This site asks a binder to solve two chemical problems at once: cover a greasy patch between helices, and satisfy the charged side chains around it. The target is a bacterial DUF3368 domain-containing protein, and the binder is a 90-residue miniprotein. All structures and binding outcomes here are computed; none is measured.

Target: MNTWIVDASPLIFLAKLGRLNLLKQADVVCIPQAVYNETQQYDDAAAAVIAHAARFWLKVRVVQNLQEAHALHTDLDSGEAEVIALAKELQPDRLILDDMAARRIARRYGFSMTGTVGLLLAARLRNAIPSLRTELDRLKAAGFWINPTLEEAALHEAGEANDEIP

Starting binder: QSSSSSSSSESSAKREQVQRMRAELRELLRRIKEALKTGNDEEAAAVLKEYRELFREFADLAPGDPDAHYLILDIFDEFEHVLEDADEDQ

Structure prediction before any mutation:
Amino acid sequence: MNTWIVDASPLIFLAKLGRLNLLKQADVVCIPQAVYNETQQYDDAAAAVIAHAARFWLKVRVVQNLQEAHALHTDLDSGEAEVIALAKELQPDRLILDDMAARRIARRYGFSMTGTVGLLLAARLRNAIPSLRTELDRLKAAGFWINPTLEEAALHEAGEANDEIP
Amino acid sequence: QSSSSSSSSESSAKREQVQRMRAELRELLRRIKEALKTGNDEEAAAVLKEYRELFREFADLAPGDPDAHYLILDIFDEFEHVLEDADEDQ
Repeated sequence: MNTWIVDASPLIFLAKLGRLNLLKQADVVCIPQAVYNETQQYDDAAAAVIAHAARFWLKVRVVQNLQEAHALHTDLDSGEAEVIALAKELQPDRLILDDMAARRIARRYGFSMTGTVGLLLAARLRNAIPSLRTELDRLKAAGFWINPTLEEAALHEAGEANDEIP
Repeated sequence: QSSSSSSSSESSAKREQVQRMRAELRELLRRIKEALKTGNDEEAAAVLKEYRELFREFADLAPGDPDAHYLILDIFDEFEHVLEDADEDQ
């Protein structure tokens, strides 16, 4: 049984892209309450998509060890702190995280993780989306920053590098 | 269909291939990290090219092997980490 815990950034951006379903490759998808609250801060289309998912398949979980979450909050925002705290409680197979500080802490605890770009690349490689370039362009237009070297590598690895520009 | 008893031996050989490619990809990532750390741009570019080509071969296994899919996630995350560390050293 594969369990994933997802942070707010990948959740919000996947919802904006209409690709929230890419998370359902895991058997169980969890988010901490702080992440859910963050996604509902504005009454927009992404919030509605996430609220709908939470009614049917996206499991909102309350962190039991609040002292652990509070300790992590000195270095991380509340959503990220609760992702790490929840991960220590549930021992998930993978964390879906974009924030560099959160990823560094999660790695120190030995958790496997994937960012939004990596998830989209893997989706392209299994033919779950028709074009990685299209999704990465949409992701950037939505305000997500992508390291240019990472983006170029991902496109090359998907077979979508721009061969017309040497 | 075509997933008979021969697929069992083929699956074992494929898993060994995936593990060998994973090890090669991880070694290339180590070399990229060292080249970036020492400011050796020529080495970094050359190894990055090698990494991307091998990753593409590795990725071609993903449609036929669920384990390769998860290894793709792991290897790409390691690459992202290498880039994050290089930016931090700026």

Every swap is in the binder, whose second helix, connecting loop and third helix face the target. Residues discussed from 48 to 88 are the binder's; all others are the target's. Each step is compared with the baseline, the best design so far.

## Step 1

Q: R56Q replaces a hydrogen bond donor to Glu157's backbone. D77E lengthens an acid that pairs with Arg103 and Arg107 and touches Met113. What is the predicted outcome?

A: Impaired binding. Glu77 keeps its partners, but Gln56 only grazes Glu157. The lost hydrogen bond may matter, though neither swap is tested alone.

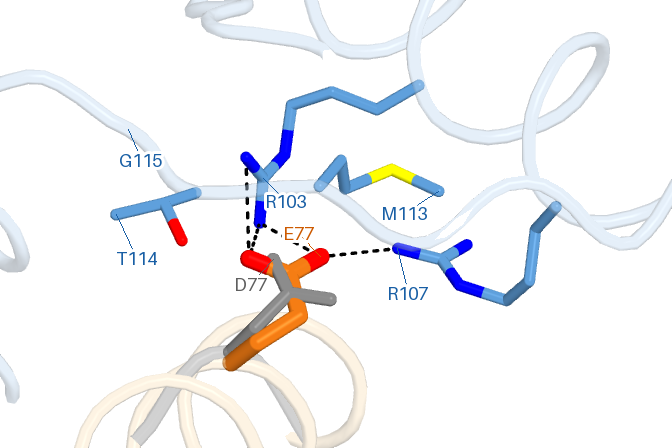
D77E beside target Arg103, Arg107 and Met113, with the old side chain gray, the new one orange and target residues blue. Dashes in these pictures mark polar contacts in a single prediction; the text goes by what most predictions agree on, which may be fewer bonds.

## Step 2

Q: R56Y, H69Y, H81M and D87H replace residues that respectively bond to Glu157's backbone, touch Arg126, bond to Arg107 and graze Asn147. Where does the variant rank?

A: Far below the baseline in predicted binding. No reliable bound arrangement emerges, so contacts cannot identify the cause.

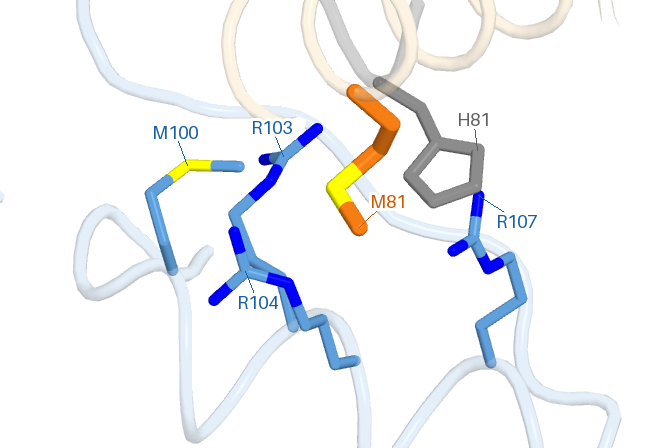
H81M with target Met100, Arg103, Arg104 and Arg107.

## Step 3

Q: L48M and E53F change residues skimming Thr149 and His156. R52V removes a salt bridge to Glu152. F76M replaces a ring nestled among Val117, Gly118, Leu121, Leu150, Ala154 and Glu157. Is this a weaker or stronger partner?

A: Weaker, the prediction suggests. Met48 reaches Thr149, Val52 touches Ala153, His156 and Glu157, and Phe53 finds no lasting partner. Met76 keeps only Leu121, so an underfilled hydrophobic patch is a plausible cause.

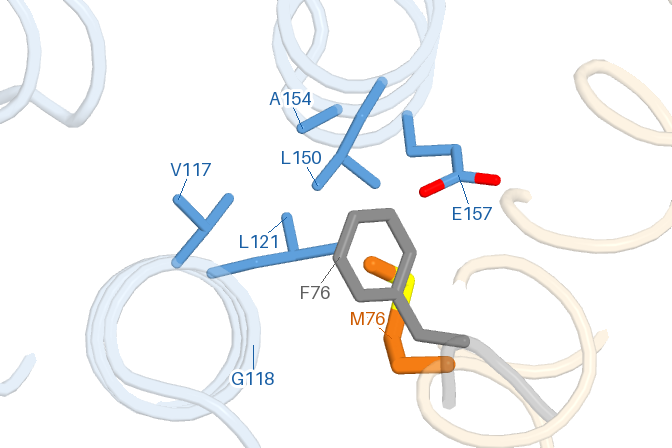
F76M among target Val117, Gly118, Leu121, Leu150 and Ala154.

## Step 4

Q: R52H shortens the second-helix residue that pairs with Glu152 and rests on Ala153 and His156. Does it leave binding unchanged?

A: No, predicted binding goes up. His52 keeps both packing partners and trades the salt bridge for a hydrogen bond to Glu157, while Arg56 gains Gly159. A compact donor seems to suit this spot. R52H joins the baseline.

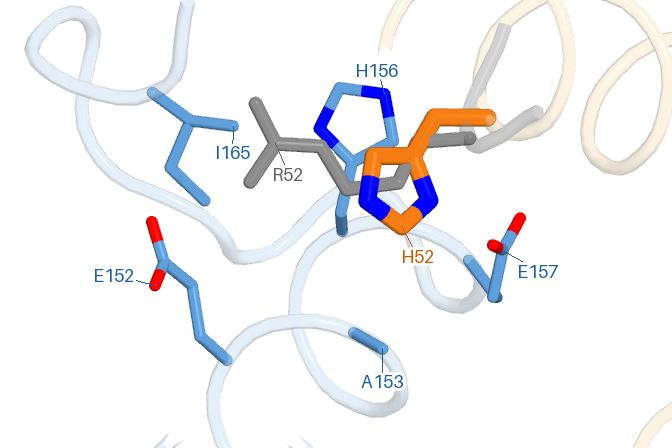
R52H near target Glu152, Ala153, His156 and Glu157.

## Step 5

Q: Y70L, D74Y, H81Y and D87N alter the third helix where it meets Asn2 and Trp4, pairs with Arg94, bonds to Arg107 and brushes Asn147, respectively. Is binding diminished?

A: Yes, sharply, in the prediction. Tyr81 spreads over Met100 and nearby arginines but loses the hydrogen bond. Leu70 and Tyr74 only skim Arg94, and Asn87 remains peripheral. The lost polar bonds may outweigh the added packing, even though Asp77 picks up Arg94.

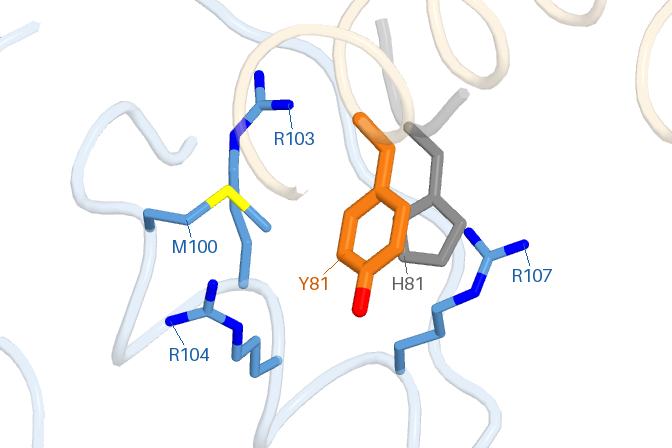
H81Y with target Met100, Arg103, Arg104 and Arg107.

## Step 6

Q: L73A trims a third-helix leucine lying against Arg94, Thr114 and Ala122. How is binding expected to respond?

A: It is severely impaired, with no dependable docking geometry. This swap stands alone, so the loss traces to position 73, where a methyl group probably leaves a cavity.

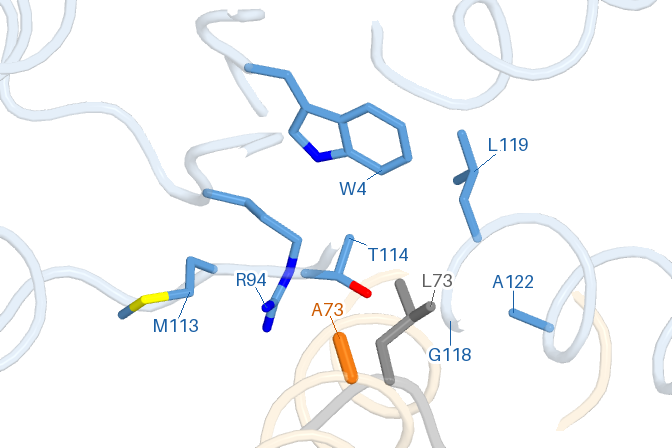
L73A near target Trp4, Arg94, Thr114 and Ala122.

## Step 7

Q: D77H and E80R replace two acids paired with Arg103, which also touch Met113 and Leu150, respectively. How does the variant rank?

A: Far below the baseline in modelled binding, and it cannot be placed reliably. Removing two negative charges and adding a positive one probably turns attraction to Arg103 into repulsion.

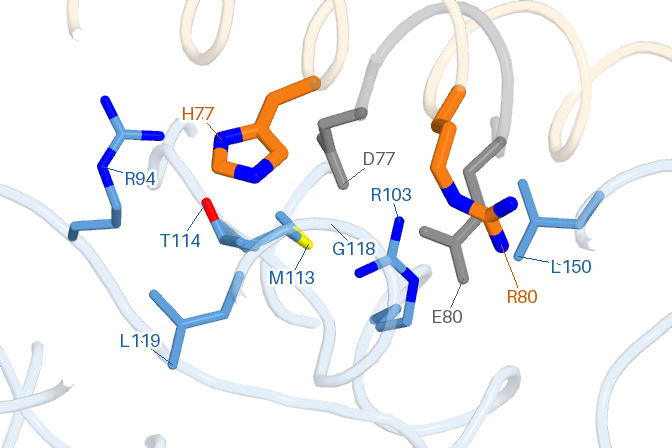
D77H and E80R, laid onto the earlier design's pose, near target Arg103, Met113 and Leu150.

## Step 8

Q: R56E reverses the charge of a residue lying along His156, Glu157 and Gly159 and bonded to Ala158's backbone. L73A again trims the contact with Arg94, Thr114 and Ala122. Weaker or stronger?

A: Much weaker, by prediction, again without a trustworthy complex. L73A does this alone, so the effect of R56E remains unknown.

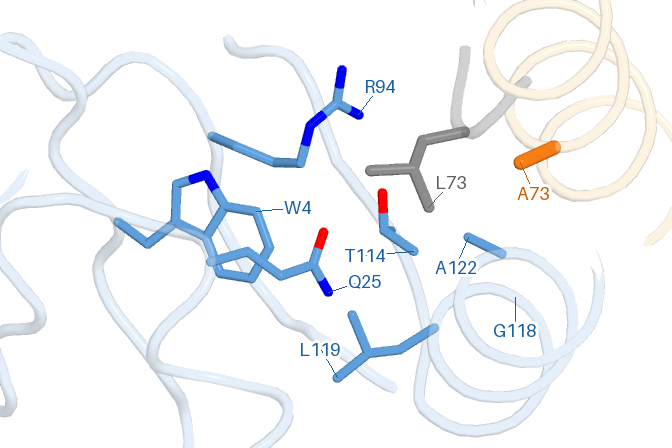
L73A with target Trp4, Gln25, Arg94, Thr114 and Ala122.

## Step 9

Q: P63V changes a loop residue grazing Leu125, and I72V shortens one pressed against it. Y70N replaces the ring meeting Asn2 and Trp4, and D87E extends an acid skimming Asn147. Does binding stay the same?

A: No, computed binding rises. Asn70 makes a backbone hydrogen bond with Arg94, Glu87 bonds to Asn147, and both valines only brush Leu125. The new polar bonds may explain the gain, but no swap is isolated. All four are kept.

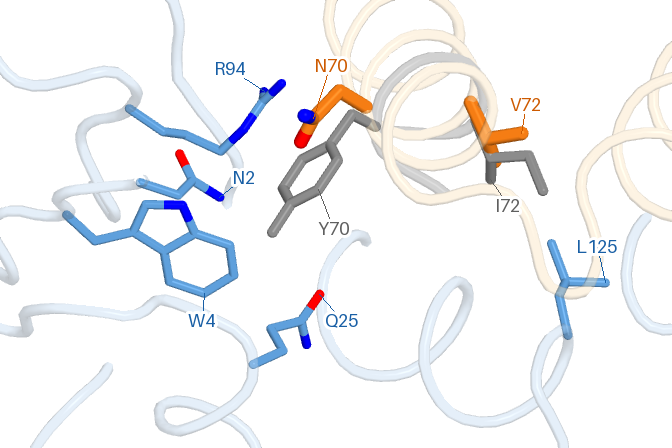
Y70N and I72V near target Asn2, Trp4, Arg94 and Leu125.

## Step 10

Q: H81Q replaces a third-helix histidine that lies against Arg107 and hydrogen bonds to it. Is binding diminished?

A: No, predicted binding is about the same. Gln81 keeps both interactions, suggesting that an amide can stand in for the ring. The baseline retains His81.

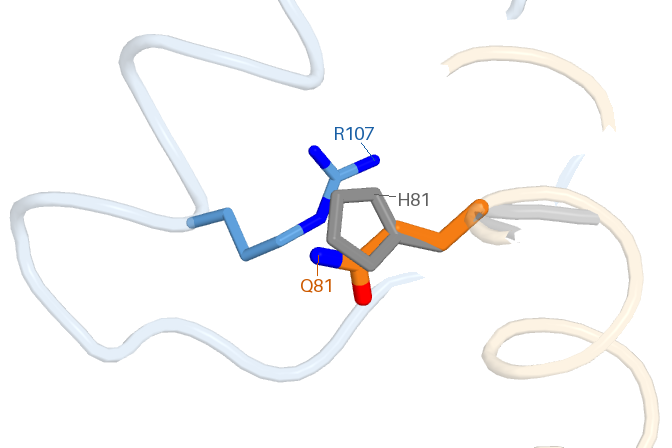
H81Q beside target Arg107.

## Step 11

Q: F55Y adds a hydroxyl to the ring on Leu121 and Glu157, and V72L enlarges a residue grazing Leu125. F79V shrinks the contact with Leu150 and Ala153, and E80V removes an acid paired with Arg103. What is the computed outcome?

A: Greatly impaired binding. Leu72 reaches Leu125, but Tyr55 loses Leu121, Val79 scarcely meets Ala153, and Val80 packs without a salt bridge. These losses may add up.

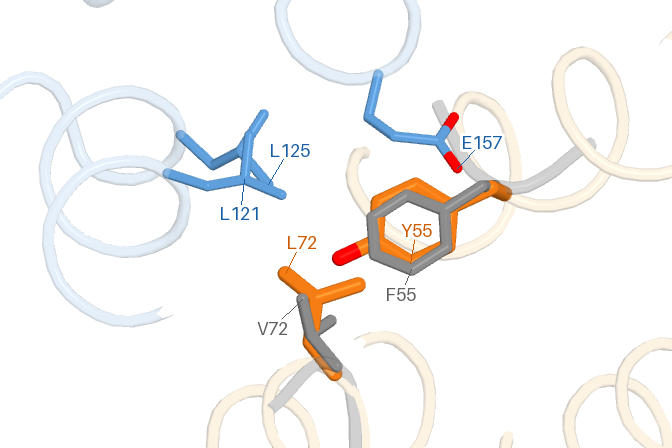
F55Y and V72L with target Leu121, Leu125 and Glu157.

## Step 12

Q: L73I moves the branch point of the side chain touching Arg94 and Ala122. Where does it rank?

A: Roughly level with the baseline in predicted binding. Ile73 keeps both partners and adds Thr114. Alongside the alanine result, this suggests that hydrophobic bulk matters more than exact shape. Leu73 stays.

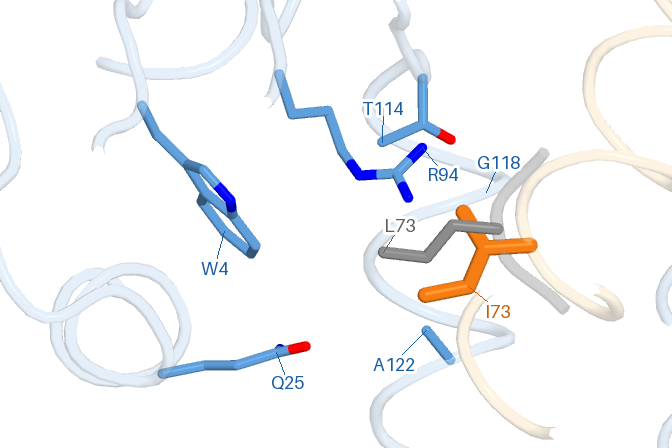
L73I near target Arg94, Thr114 and Ala122.

## Step 13

Q: F55M puts a flexible chain in place of the second-helix ring on Leu121 and Glu157. Is the partner weaker or stronger?

A: Weaker, according to the model. Met55 keeps only Glu157, and His52 loses its bond to that residue. The ring may both cover Leu121 and steady the neighbouring polar contact.

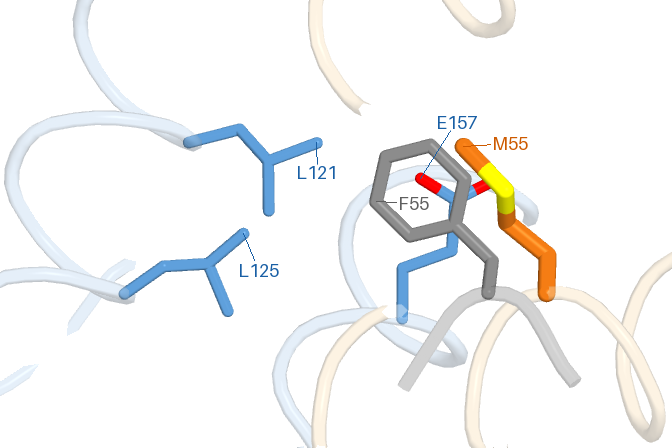
F55M with target Leu121, Leu125 and Glu157.

## Step 14

Q: Y51H replaces a second-helix tyrosine grazing Glu157. H69E replaces a third-helix histidine that bonds to Gln25 and touches Ala122. Is binding unchanged?

A: No, it is predicted to go up. His51 adds a hydrogen bond to Glu157, while Glu69 only skims Gln25 and Arg126. Phe55, Val63 and Leu73 gain Leu125, Arg126 and Trp4, respectively. The extra donor is a plausible contributor, though the swaps are not separated. Both are kept.

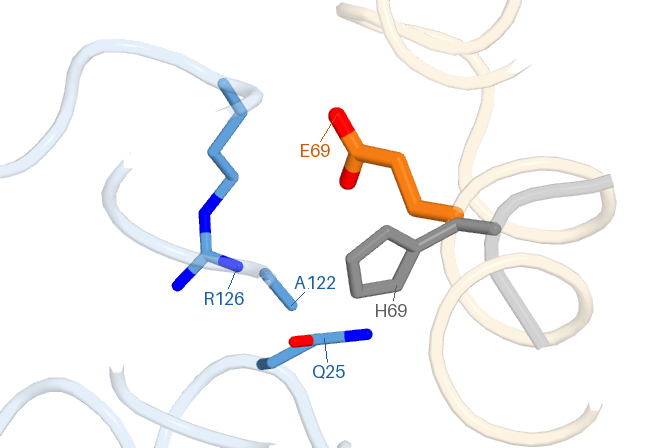
H69E near target Gln25, Ala122 and Arg126.

## Step 15

Q: A59S and V63T put hydroxyls on residues touching Leu125 and Arg126. E80D and E84D shorten two acids paired with Arg103. Is binding diminished?

A: Yes, markedly, in the computed ranking. Both salt bridges survive, but Thr63 has no lasting contact and Ser59 bonds to Glu157, while His51 and His52 lose their bonds there. The disturbance around Glu157 may be responsible.

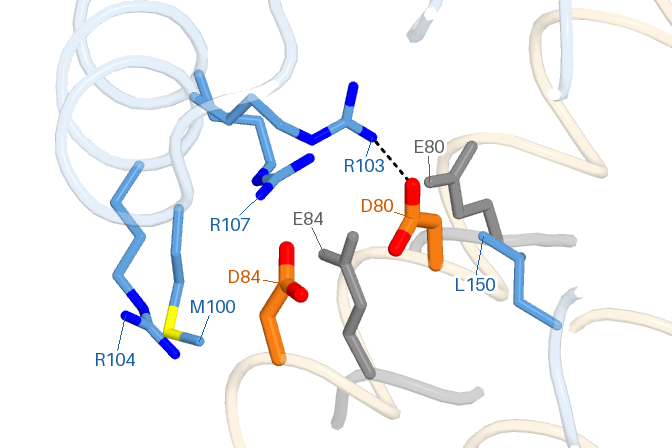
E84D and E80D with target Met100, Arg103, Arg104 and Leu150.

## Step 16

Q: F55L replaces the ring on Leu121, Leu125 and Glu157. R56V shortens a residue that bonds to His156's backbone and lies along Glu157 to Gly159. What does the prediction show?

A: Heavily impaired binding. Leu55 only grazes Glu157, Val56 has no stable partner, and His51 and His52 lose their bonds to Glu157. The smaller side chains probably lack the reach to support this edge.

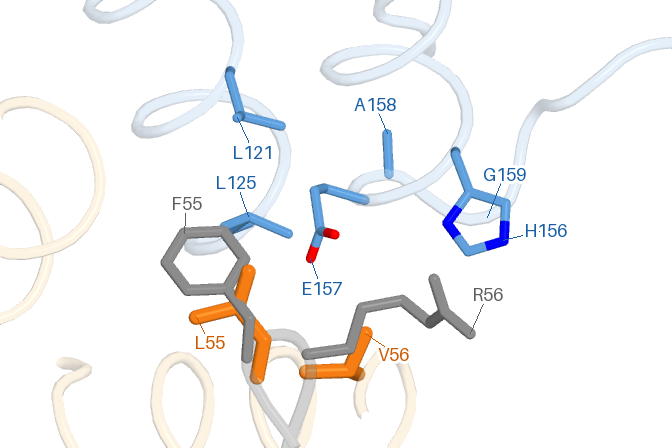
R56V and F55L near target Leu121, Leu125, His156 and Glu157.

## What the target wants

The best design is the baseline from step 14, carrying Y51H, R52H, P63V, H69E, Y70N, I72V and D87E. It ranks far above the start in predicted binding, with a confidently modelled interface.

Final binder: QSSSSSSSSESSAKREQVQRMRAELRELLRRIKEALKTGNDEEAAAVLKEHHELFREFADLAVGDPDAENLVLDIFDEFEHVLEDAEEDQ

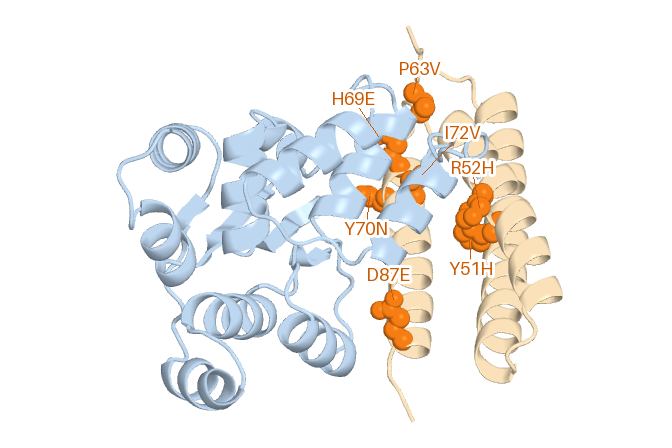
The final complex, with the target pale blue, the binder pale orange and side chains that differ from the start as orange spheres.

The predictions favor a hydrophobic core: phenylalanine at 55 on Leu121 and Leu125, and leucine or isoleucine at 73 against Arg94 and Ala122. Phe76, between Leu121 and Leu150, and neighbouring Phe79 also look worth keeping, though they are changed only alongside other positions.

Around that core, they favor matched polar partners. His51 and His52 bond to Glu157, and Arg56 reaches the adjacent backbone. Acids at 77, 80 and 84 face Arg103, Asp74 pairs with Arg94, and histidine or glutamine at 81 meets Arg107. Asn70 and Glu87 add hydrogen bonds at the edges.

The clearest swaps to avoid are alanine at 73 and methionine at 55. Combined swaps also argue against shrinking the core, stripping the acids facing Arg103 or disturbing the bonds to Glu157.